Engineer: The nanobody covers a patch of strands and adjoining loops on a jacalin-type lectin domain-containing protein from Ficus carica.

The target sequence is: MYIAKVGPWGGSGGRAWDDKSHTGINTIYLSHGDCIGSFQVIYRNQGSQPIIGVKHQCGADGFKDETIGLGVGEVIVKVSGYFGSARQHTVVRSLTFTTNRRTYGPYGKQEGEHFDFPIQRGVIVGFFGATGDVLDSIGFHLSC

The starting nanobody is: EVQLVESGGGLVQAGGSLRLSCVASGIDVEESFLAWYRQPPGNERDWVATIYLKVTYYADSVKGRFTVSRDNAKNTLYLQMNSLEPEDTATYYCWDNFNKIWGQGTLVTVSS

The predicted pose of the binder on its target:
């Protein structure tokens, strides 16, 4: 078993962050408008209280909050979206999370360069990225 | 300063129900990271349930039987316990993860 970094997608701006690896994804909170704003992940913690990831937040007003709650046995099987110019920077414009049960999103605005990463083997165990005024880039840790 | 005061514990027969309350002061329960833990006699404290923002989380042993909730106007966290089993006998504690503060606990005894 090893952990691989996948991505990131987006621009080179913002301040880098890394939630590190955990045992799985419980909940994703994000905000969106013309791009993706804040991003926070609640991670599973086998038999114990979930781990509340850092809220990677910007100061953008007027964005809509979303909650993505994954059920028992529900896993992300594809991460897709768009990155491109907004707020005078290349940023994450749109995100969609596809699971073995349903699709969450699209969130944000589907403009710019498309990316589509189907997960053939392994599971997402953490996220990393960079955030300035909004989410500049995003990637994830994949346990294979 | 931050205080958490639990109440609502008592003696109940197996299959019964009980609602615990945790009244908070010095914090706003709506924006807090709050949890219920329990300590069975002679054992370690075990996580029971957590509420954070809009989502609740439960230990496998209590899923479907217990519900954590809050009343923001009363600044109170609740634990509704249904279908109680003797194995649920424990002192139940409220926990504020951000401030690392425990309540005093409330004893729940479930008889056969």
């Amino acid at each position: 078993m090893y952990i691989a970094k996948v991505g990131p997608w987006g621009g080179s701006g913002g301040r880098a962050w890394d939630d590190k690896s955990h045992t799985g994804i419980n909940t994703i909170y994000l905000s969106h408008g013309d791009c993706i704003g804040s991003f926070q992940v609640i991670y599973r913690n086998q038999g114990s209280q979930p781990i509340i990831g850092v809220k990677h937040q910007c100061g953008a007003d007027g964005f809509k909050d979303e909650t993505i709650g994954l059920g028992v046995g529900e896993v992300i099987v594809k991460v897709s979206g768009y990155f491109g110019s907004a707020r005078q920077h290349t940023v994450v414009r749109s995100l969609t999370f596809t699971t073995n049960r349903r699709t969450y999103g699209p969130y944000g605005k589907q403009e710019g360069e498309h990316f589509d990463f189907p997960i053939q083997r392994g599971v997402i165990v953490g996220f990393f990225g960079a955030t300035g005024d909004v989410l500049d880039s995003i990637g994830f840790h994949l346990s294979c | 300063e931050v205080q958490l005061v639990e109440s609502g514990g008592g003696l109940v027969q197996a299959g019964g129900s009980l609602r615990l309350s945790c009244v908070a002061s010095g914090i706003d329960v709506e924006e807090s990271f709050l949890a219920w833990y329990r300590q069975p006699p002679g054992n370690e404290r075990d996580w029971v349930a957590t509420i954070y923002l809009k989502v609740t989380y439960y230990a496998d042993s209590v899923k479907g039987r217990f519900t954590v909730s809050r009343d923001n106007a009363k600044n109170t966290l609740y634990l509704q316990m249904n279908s109680l089993e003797p194995e649920d006998t424990a002192t139940y504690y409220c926990w504020d993860n951000f401030n690392k503060i425990w309540g005093q606990g409330t004893l729940v005894t479930v008889s056969s």

What holds them together?

Analyst: Every structure and outcome here is computed, with no measurement behind it. Numbering runs sequentially along each chain. In the binder's CDR2, Tyr52 lies against target Tyr29, Gln40, Ile42 and Ile52, hydrogen-bonding to Gln40 and, through its backbone, to Tyr29. Binder Leu53 and Val55 also touch Tyr29, while Tyr57 rests on target Asn26, Ile42 and Pro50 and bonds to Thr27. Binder Phe33, Trp47, Thr50 and Asn97 gather around the target loop bearing Gln49.

Engineer: With that as the baseline, what do Phe33Met, Leu53Val and Tyr57Arg do?

Analyst: The variant ranks far lower. It has no reliable placement, so its contacts are unknown. Losing the rings that cover the target's Gln49 loop and Ile42 may matter, but the mutations can't be separated.

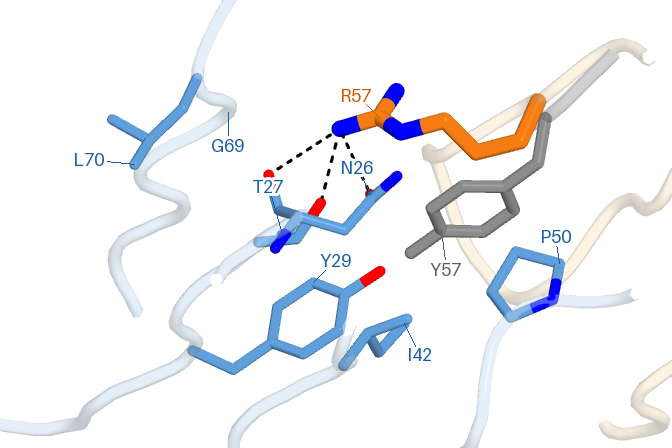
Tyr57Arg near target Thr27, Ile42 and Pro50, with the old side chain gray, the new one orange and target residues blue. The close-ups each come from a single predicted structure, whose polar contacts are dashed; the text goes by what most predictions agree on, which may be fewer bonds.

Engineer: What about Phe33Met, Ala35Gly and Asn97Arg?

Analyst: They are expected to hurt badly, and the binder's position becomes uncertain. All three original residues meet target Gln49: CDR1's Phe33 leans on it, Ala35 grazes it, and CDR3's Asn97 hydrogen-bonds to it. Together the changes may disrupt its surroundings.

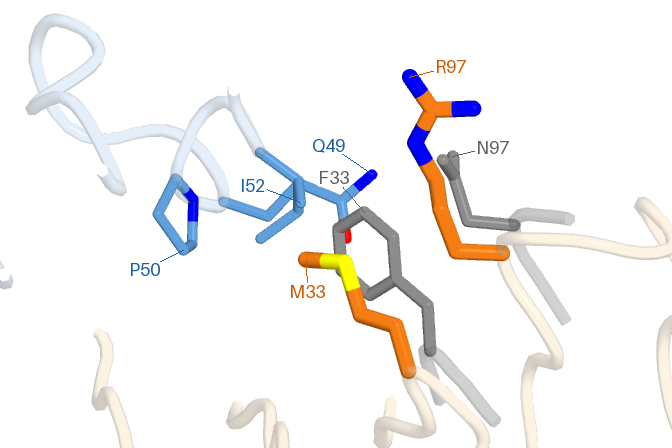
Phe33Met and Asn97Arg beside target Gln49, Pro50 and Ile52.

Engineer: And Phe33Ile, Leu53Met and Tyr57Leu?

Analyst: That variant scores below the baseline, again without a dependable pose. The replacements are hydrophobic, but offer neither flat rings nor a hydroxyl for target Thr27. Which loss matters is unclear.

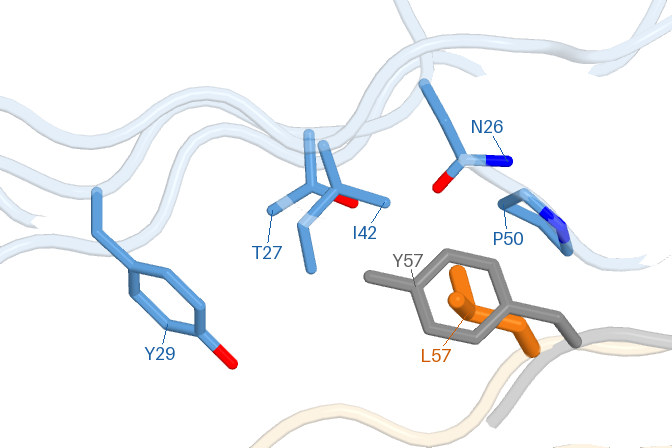
Tyr57Leu near target Asn26, Thr27, Ile42 and Pro50.

Engineer: How does Leu53Arg fare?

Analyst: It is predicted to bind more tightly and becomes the baseline. Leucine only touches target Tyr29. Arginine keeps that contact and adds a hydrogen bond to target Gln40, apparently outweighing the nearby positive charge of target Lys55.

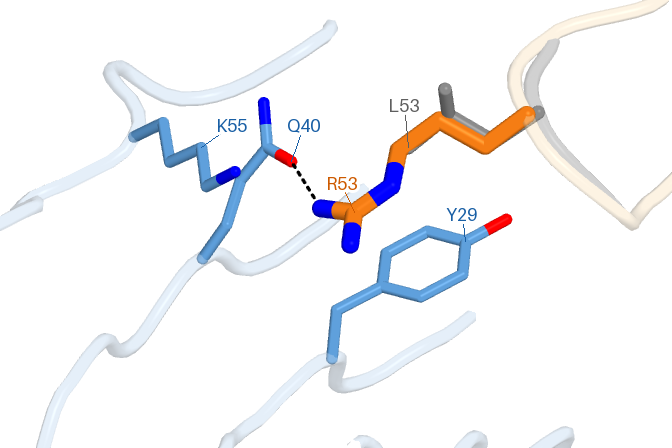
Leu53Arg with target Tyr29, Gln40 and Lys55.

Engineer: What happens with Tyr52Phe?

Analyst: It comes out far behind in the prediction, with no trustworthy pose. Phenylalanine keeps the ring but lacks the hydroxyl, so the bond to target Gln40 is the likely loss.

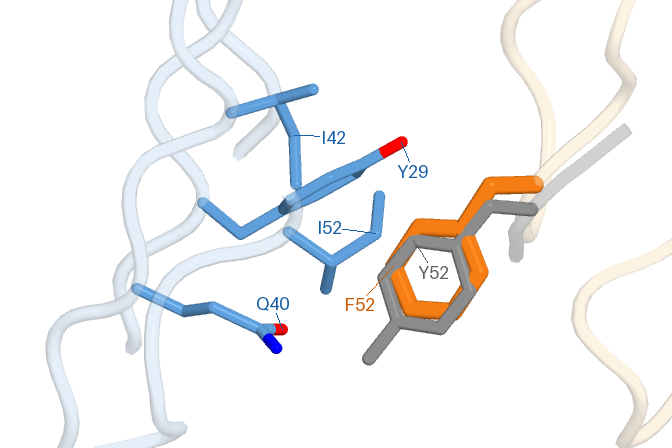
Tyr52Phe among target Tyr29, Gln40, Ile42 and Ile52.

Engineer: And the same swap further along, Tyr57Phe?

Analyst: It ranks lower. The ring still sits against target Asn26, Ile42 and Pro50, but the hydrogen bond to Thr27 disappears, suggesting the hydroxyl contributes.

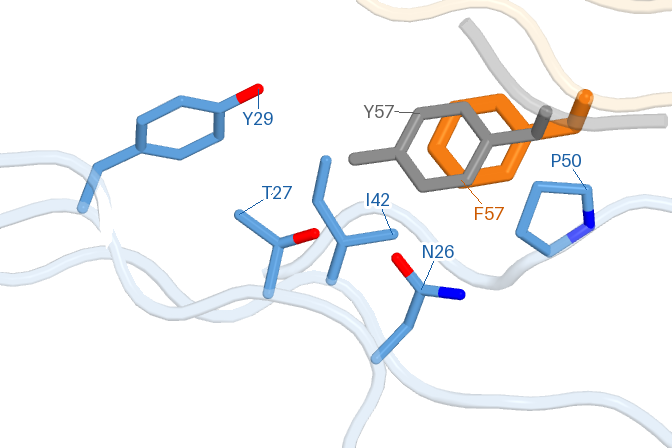
Tyr57Phe beside target Asn26, Thr27, Ile42 and Pro50.

Engineer: Suppose Tyr52Phe, Arg53His and Tyr57Trp come together?

Analyst: Predicted binding is much weaker, and the placement is unresolved. The residues that bond to target Gln40 and Thr27 are all replaced. Tyr52Phe alone already causes a large drop, so this says little about histidine or tryptophan.

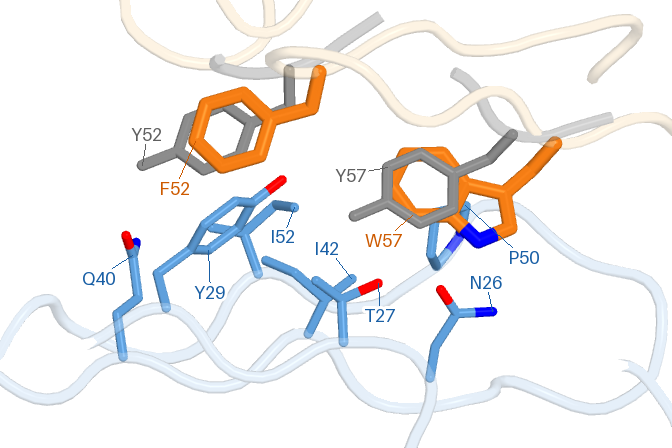
Tyr52Phe and Tyr57Trp near target Thr27, Tyr29, Gln40 and Ile42.

Engineer: What does Arg53Ile do?

Analyst: It is expected to hurt. Isoleucine still touches target Tyr29 and removes the like charge near target Lys55, but cannot hydrogen-bond to Gln40. Relieving the repulsion seemingly doesn't cover that loss.

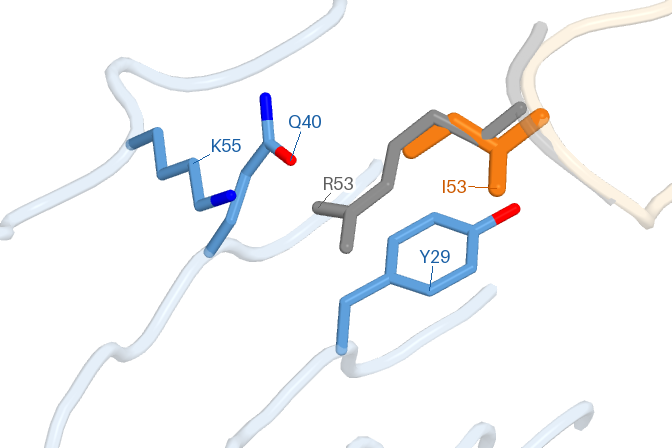
Arg53Ile with target Tyr29, Gln40 and Lys55.

Engineer: How about Tyr57Leu alone?

Analyst: It scores far below the baseline and yields no convincing pose. Phenylalanine here loses the Thr27 bond yet stays in place, so the ring's broad contact with target Asn26, Ile42 and Pro50 probably matters too.

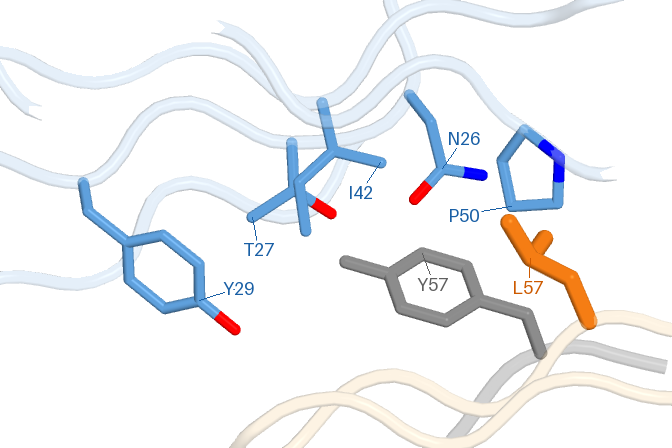
Tyr57Leu beside target Asn26, Thr27, Ile42 and Pro50.

Engineer: And Tyr52Arg?

Analyst: The variant ranks far lower, with the complex left uncertain. Arginine can donate hydrogen bonds, but a flexible, charged chain is probably a poor substitute for a ring lying against target Ile42 and Ile52.

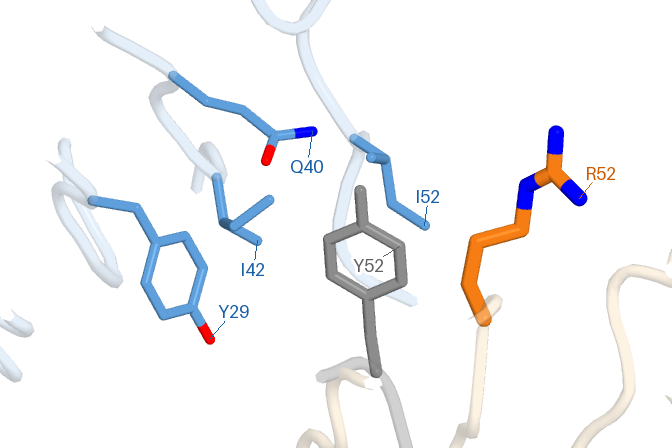
Tyr52Arg among target Tyr29, Gln40, Ile42 and Ile52.

Engineer: Over in CDR1, what about Phe33Tyr?

Analyst: It comes out ahead in the prediction and is the new baseline. The ring keeps its contacts with target Gln49 and Ile52, and the added hydroxyl bonds to the backbone of Pro50, a plausible source of the gain. Binder Trp47 also picks up target Gly47, although binder Thr50 loses its bond to Gln49.

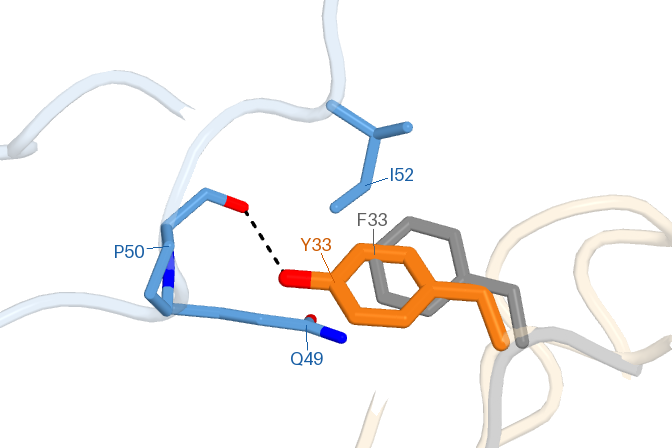
Phe33Tyr beside target Gln49, Pro50 and Ile52.

Engineer: Where does Arg53Met land?

Analyst: Far below the baseline. Methionine touches target Tyr29 but makes no bond to Gln40. Binder Lys54 also loses its backbone bond to Tyr29, and Trp47 its contact with target Gly47, so the effect seems to spread beyond one side chain.

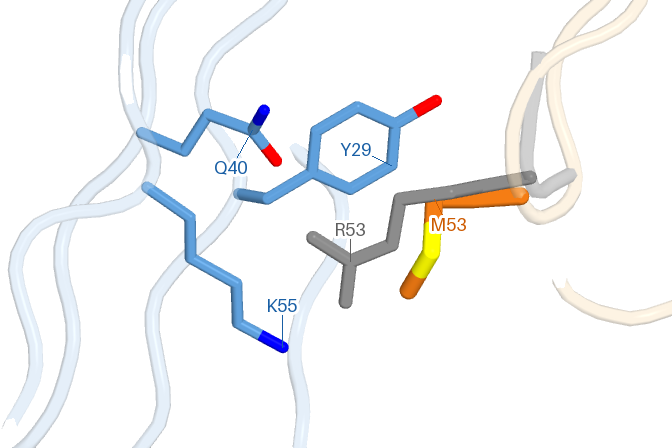
Arg53Met with target Tyr29, Gln40 and Lys55.

Engineer: What does Tyr52Phe do now that Tyr33 is present?

Analyst: It is predicted to bind more weakly. This time there is a pose: the ring stays against target Tyr29, Ile42 and Ile52, and the backbone bond survives, but all contact with Gln40 goes. Binder Tyr37 also leaves target Gln49, and Lys54 loses its backbone bond to Tyr29. That supports a role for the hydroxyl.

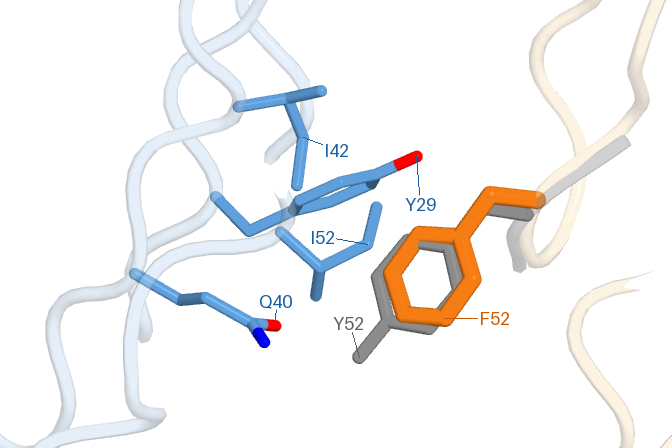
Tyr52Phe with target Tyr29, Gln40, Ile42 and Ile52.

Engineer: And Tyr33Glu, Tyr52Phe and Arg53Gln together?

Analyst: They are expected to hurt greatly, and no placement is credible. The ring on the target's Gln49 loop is gone, and both CDR2 partners of Gln40 change, though the blame can't be apportioned.

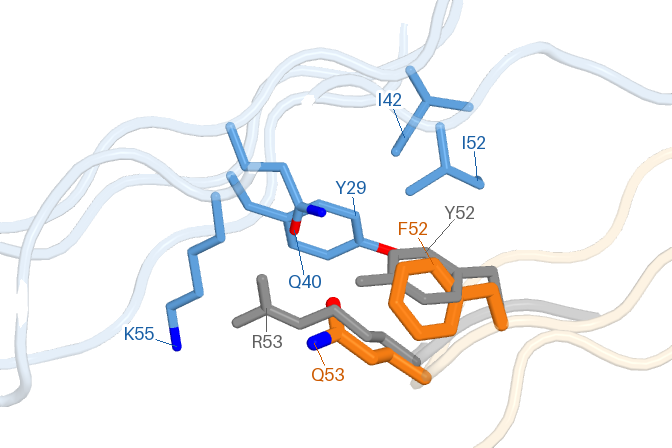
Tyr52Phe and Arg53Gln, laid onto the earlier design's pose, near target Tyr29, Gln40 and Lys55.

Engineer: What about Thr50Ser, Lys54Arg and Val55Thr in CDR2?

Analyst: This variant ranks far higher and becomes the baseline. Ser50 hydrogen-bonds to target Gln49, which threonine only brushes in the previous baseline. Arg54 keeps lysine's backbone bond to target Tyr29, lies against that residue and bonds to target Thr67. Thr55 turns valine's glancing contact into backbone and side-chain bonds with Tyr29. Binder Tyr33 also gains contact with target Pro50, and Trp95 a bond to Gln49. The richer polar network may explain the gain, but no mutation can be credited alone.

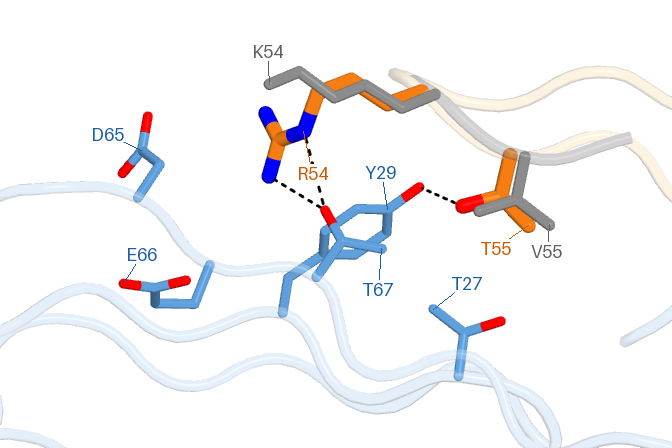
Lys54Arg and Val55Thr near target Thr27, Tyr29 and Thr67.

Engineer: How does Arg53Lys compare?

Analyst: It scores below the baseline. Like arginine, lysine touches target Tyr29, bonds to Gln40 and sits near target Lys55, so the contacts don't explain the difference.

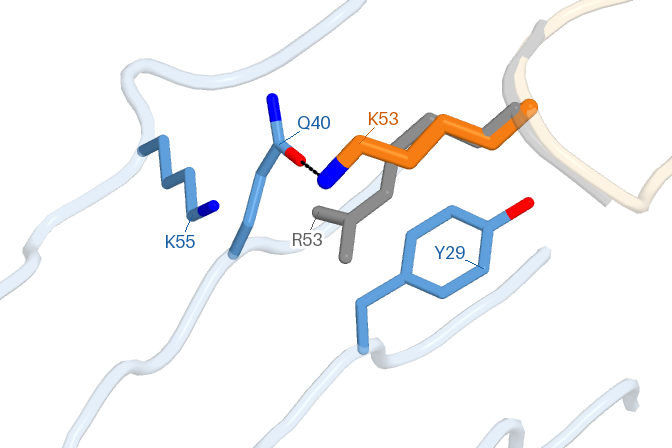
Arg53Lys with target Tyr29, Gln40 and Lys55.

Engineer: And Tyr33Leu, Tyr52Val and Arg54Trp?

Analyst: The variant falls far behind in the prediction and has no reliable pose. It removes two rings and the side chains that bond to target Pro50, Gln40 and Thr67, and any of those losses could contribute.

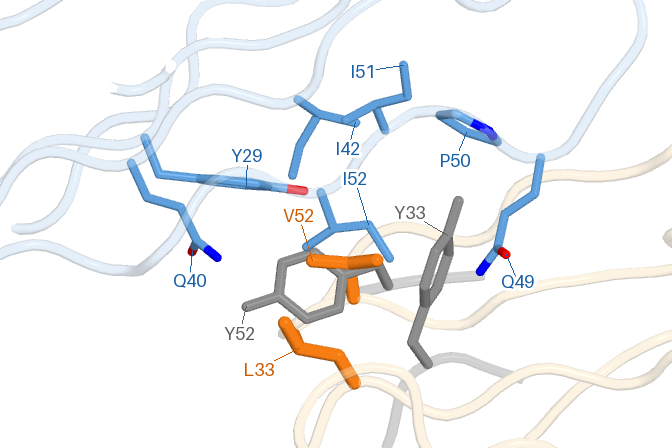
Tyr52Val and Tyr33Leu near target Gln40, Ile42, Gln49, Pro50 and Ile52.

Engineer: Which design is best overall?

Analyst: The one carrying Phe33Tyr, Thr50Ser, Leu53Arg, Lys54Arg and Val55Thr. It ranks far above the start, with a confidently predicted interface.

Its sequence is: EVQLVESGGGLVQAGGSLRLSCVASGIDVEESYLAWYRQPPGNERDWVASIYRRTTYYADSVKGRFTVSRDNAKNTLYLQMNSLEPEDTATYYCWDNFNKIWGQGTLVTVSS

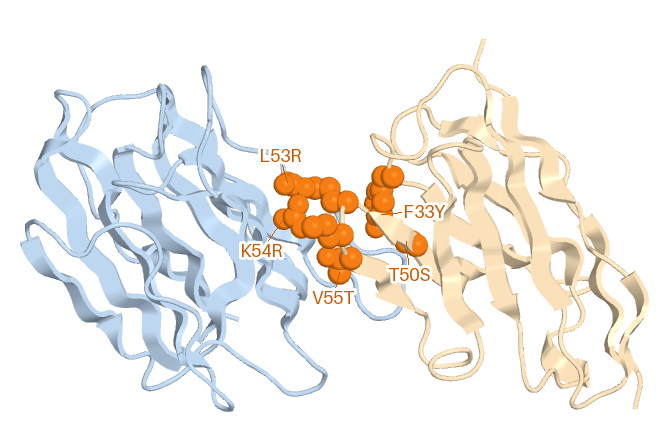
The whole final complex, with the target pale blue, the binder pale orange and side chains that differ from the start as orange spheres.

Engineer: So what does this target want from a binder?

Analyst: The predictions favor tyrosines at binder positions 33, 52 and 57. Their rings cover the surface around target Ile42, Pro50 and Ile52, while their hydroxyls reach the Pro50 backbone, Gln40 and Thr27, respectively. At 53 they favor arginine, touching Tyr29 and bonding to Gln40 despite the target's nearby Lys55.

Ser50, Arg54 and Thr55 are favored as a set, adding hydrogen bonds to target Gln49, Thr67 and Tyr29. Binder Tyr37, Trp95 and Asn97 also bond to Gln49, and Trp47 lies along its loop, though none is varied alone.

The changes to avoid, by these predictions, are removing the tyrosine hydroxyls, trading the rings for aliphatic or charged chains, and replacing Arg53 with a hydrophobic residue or even lysine.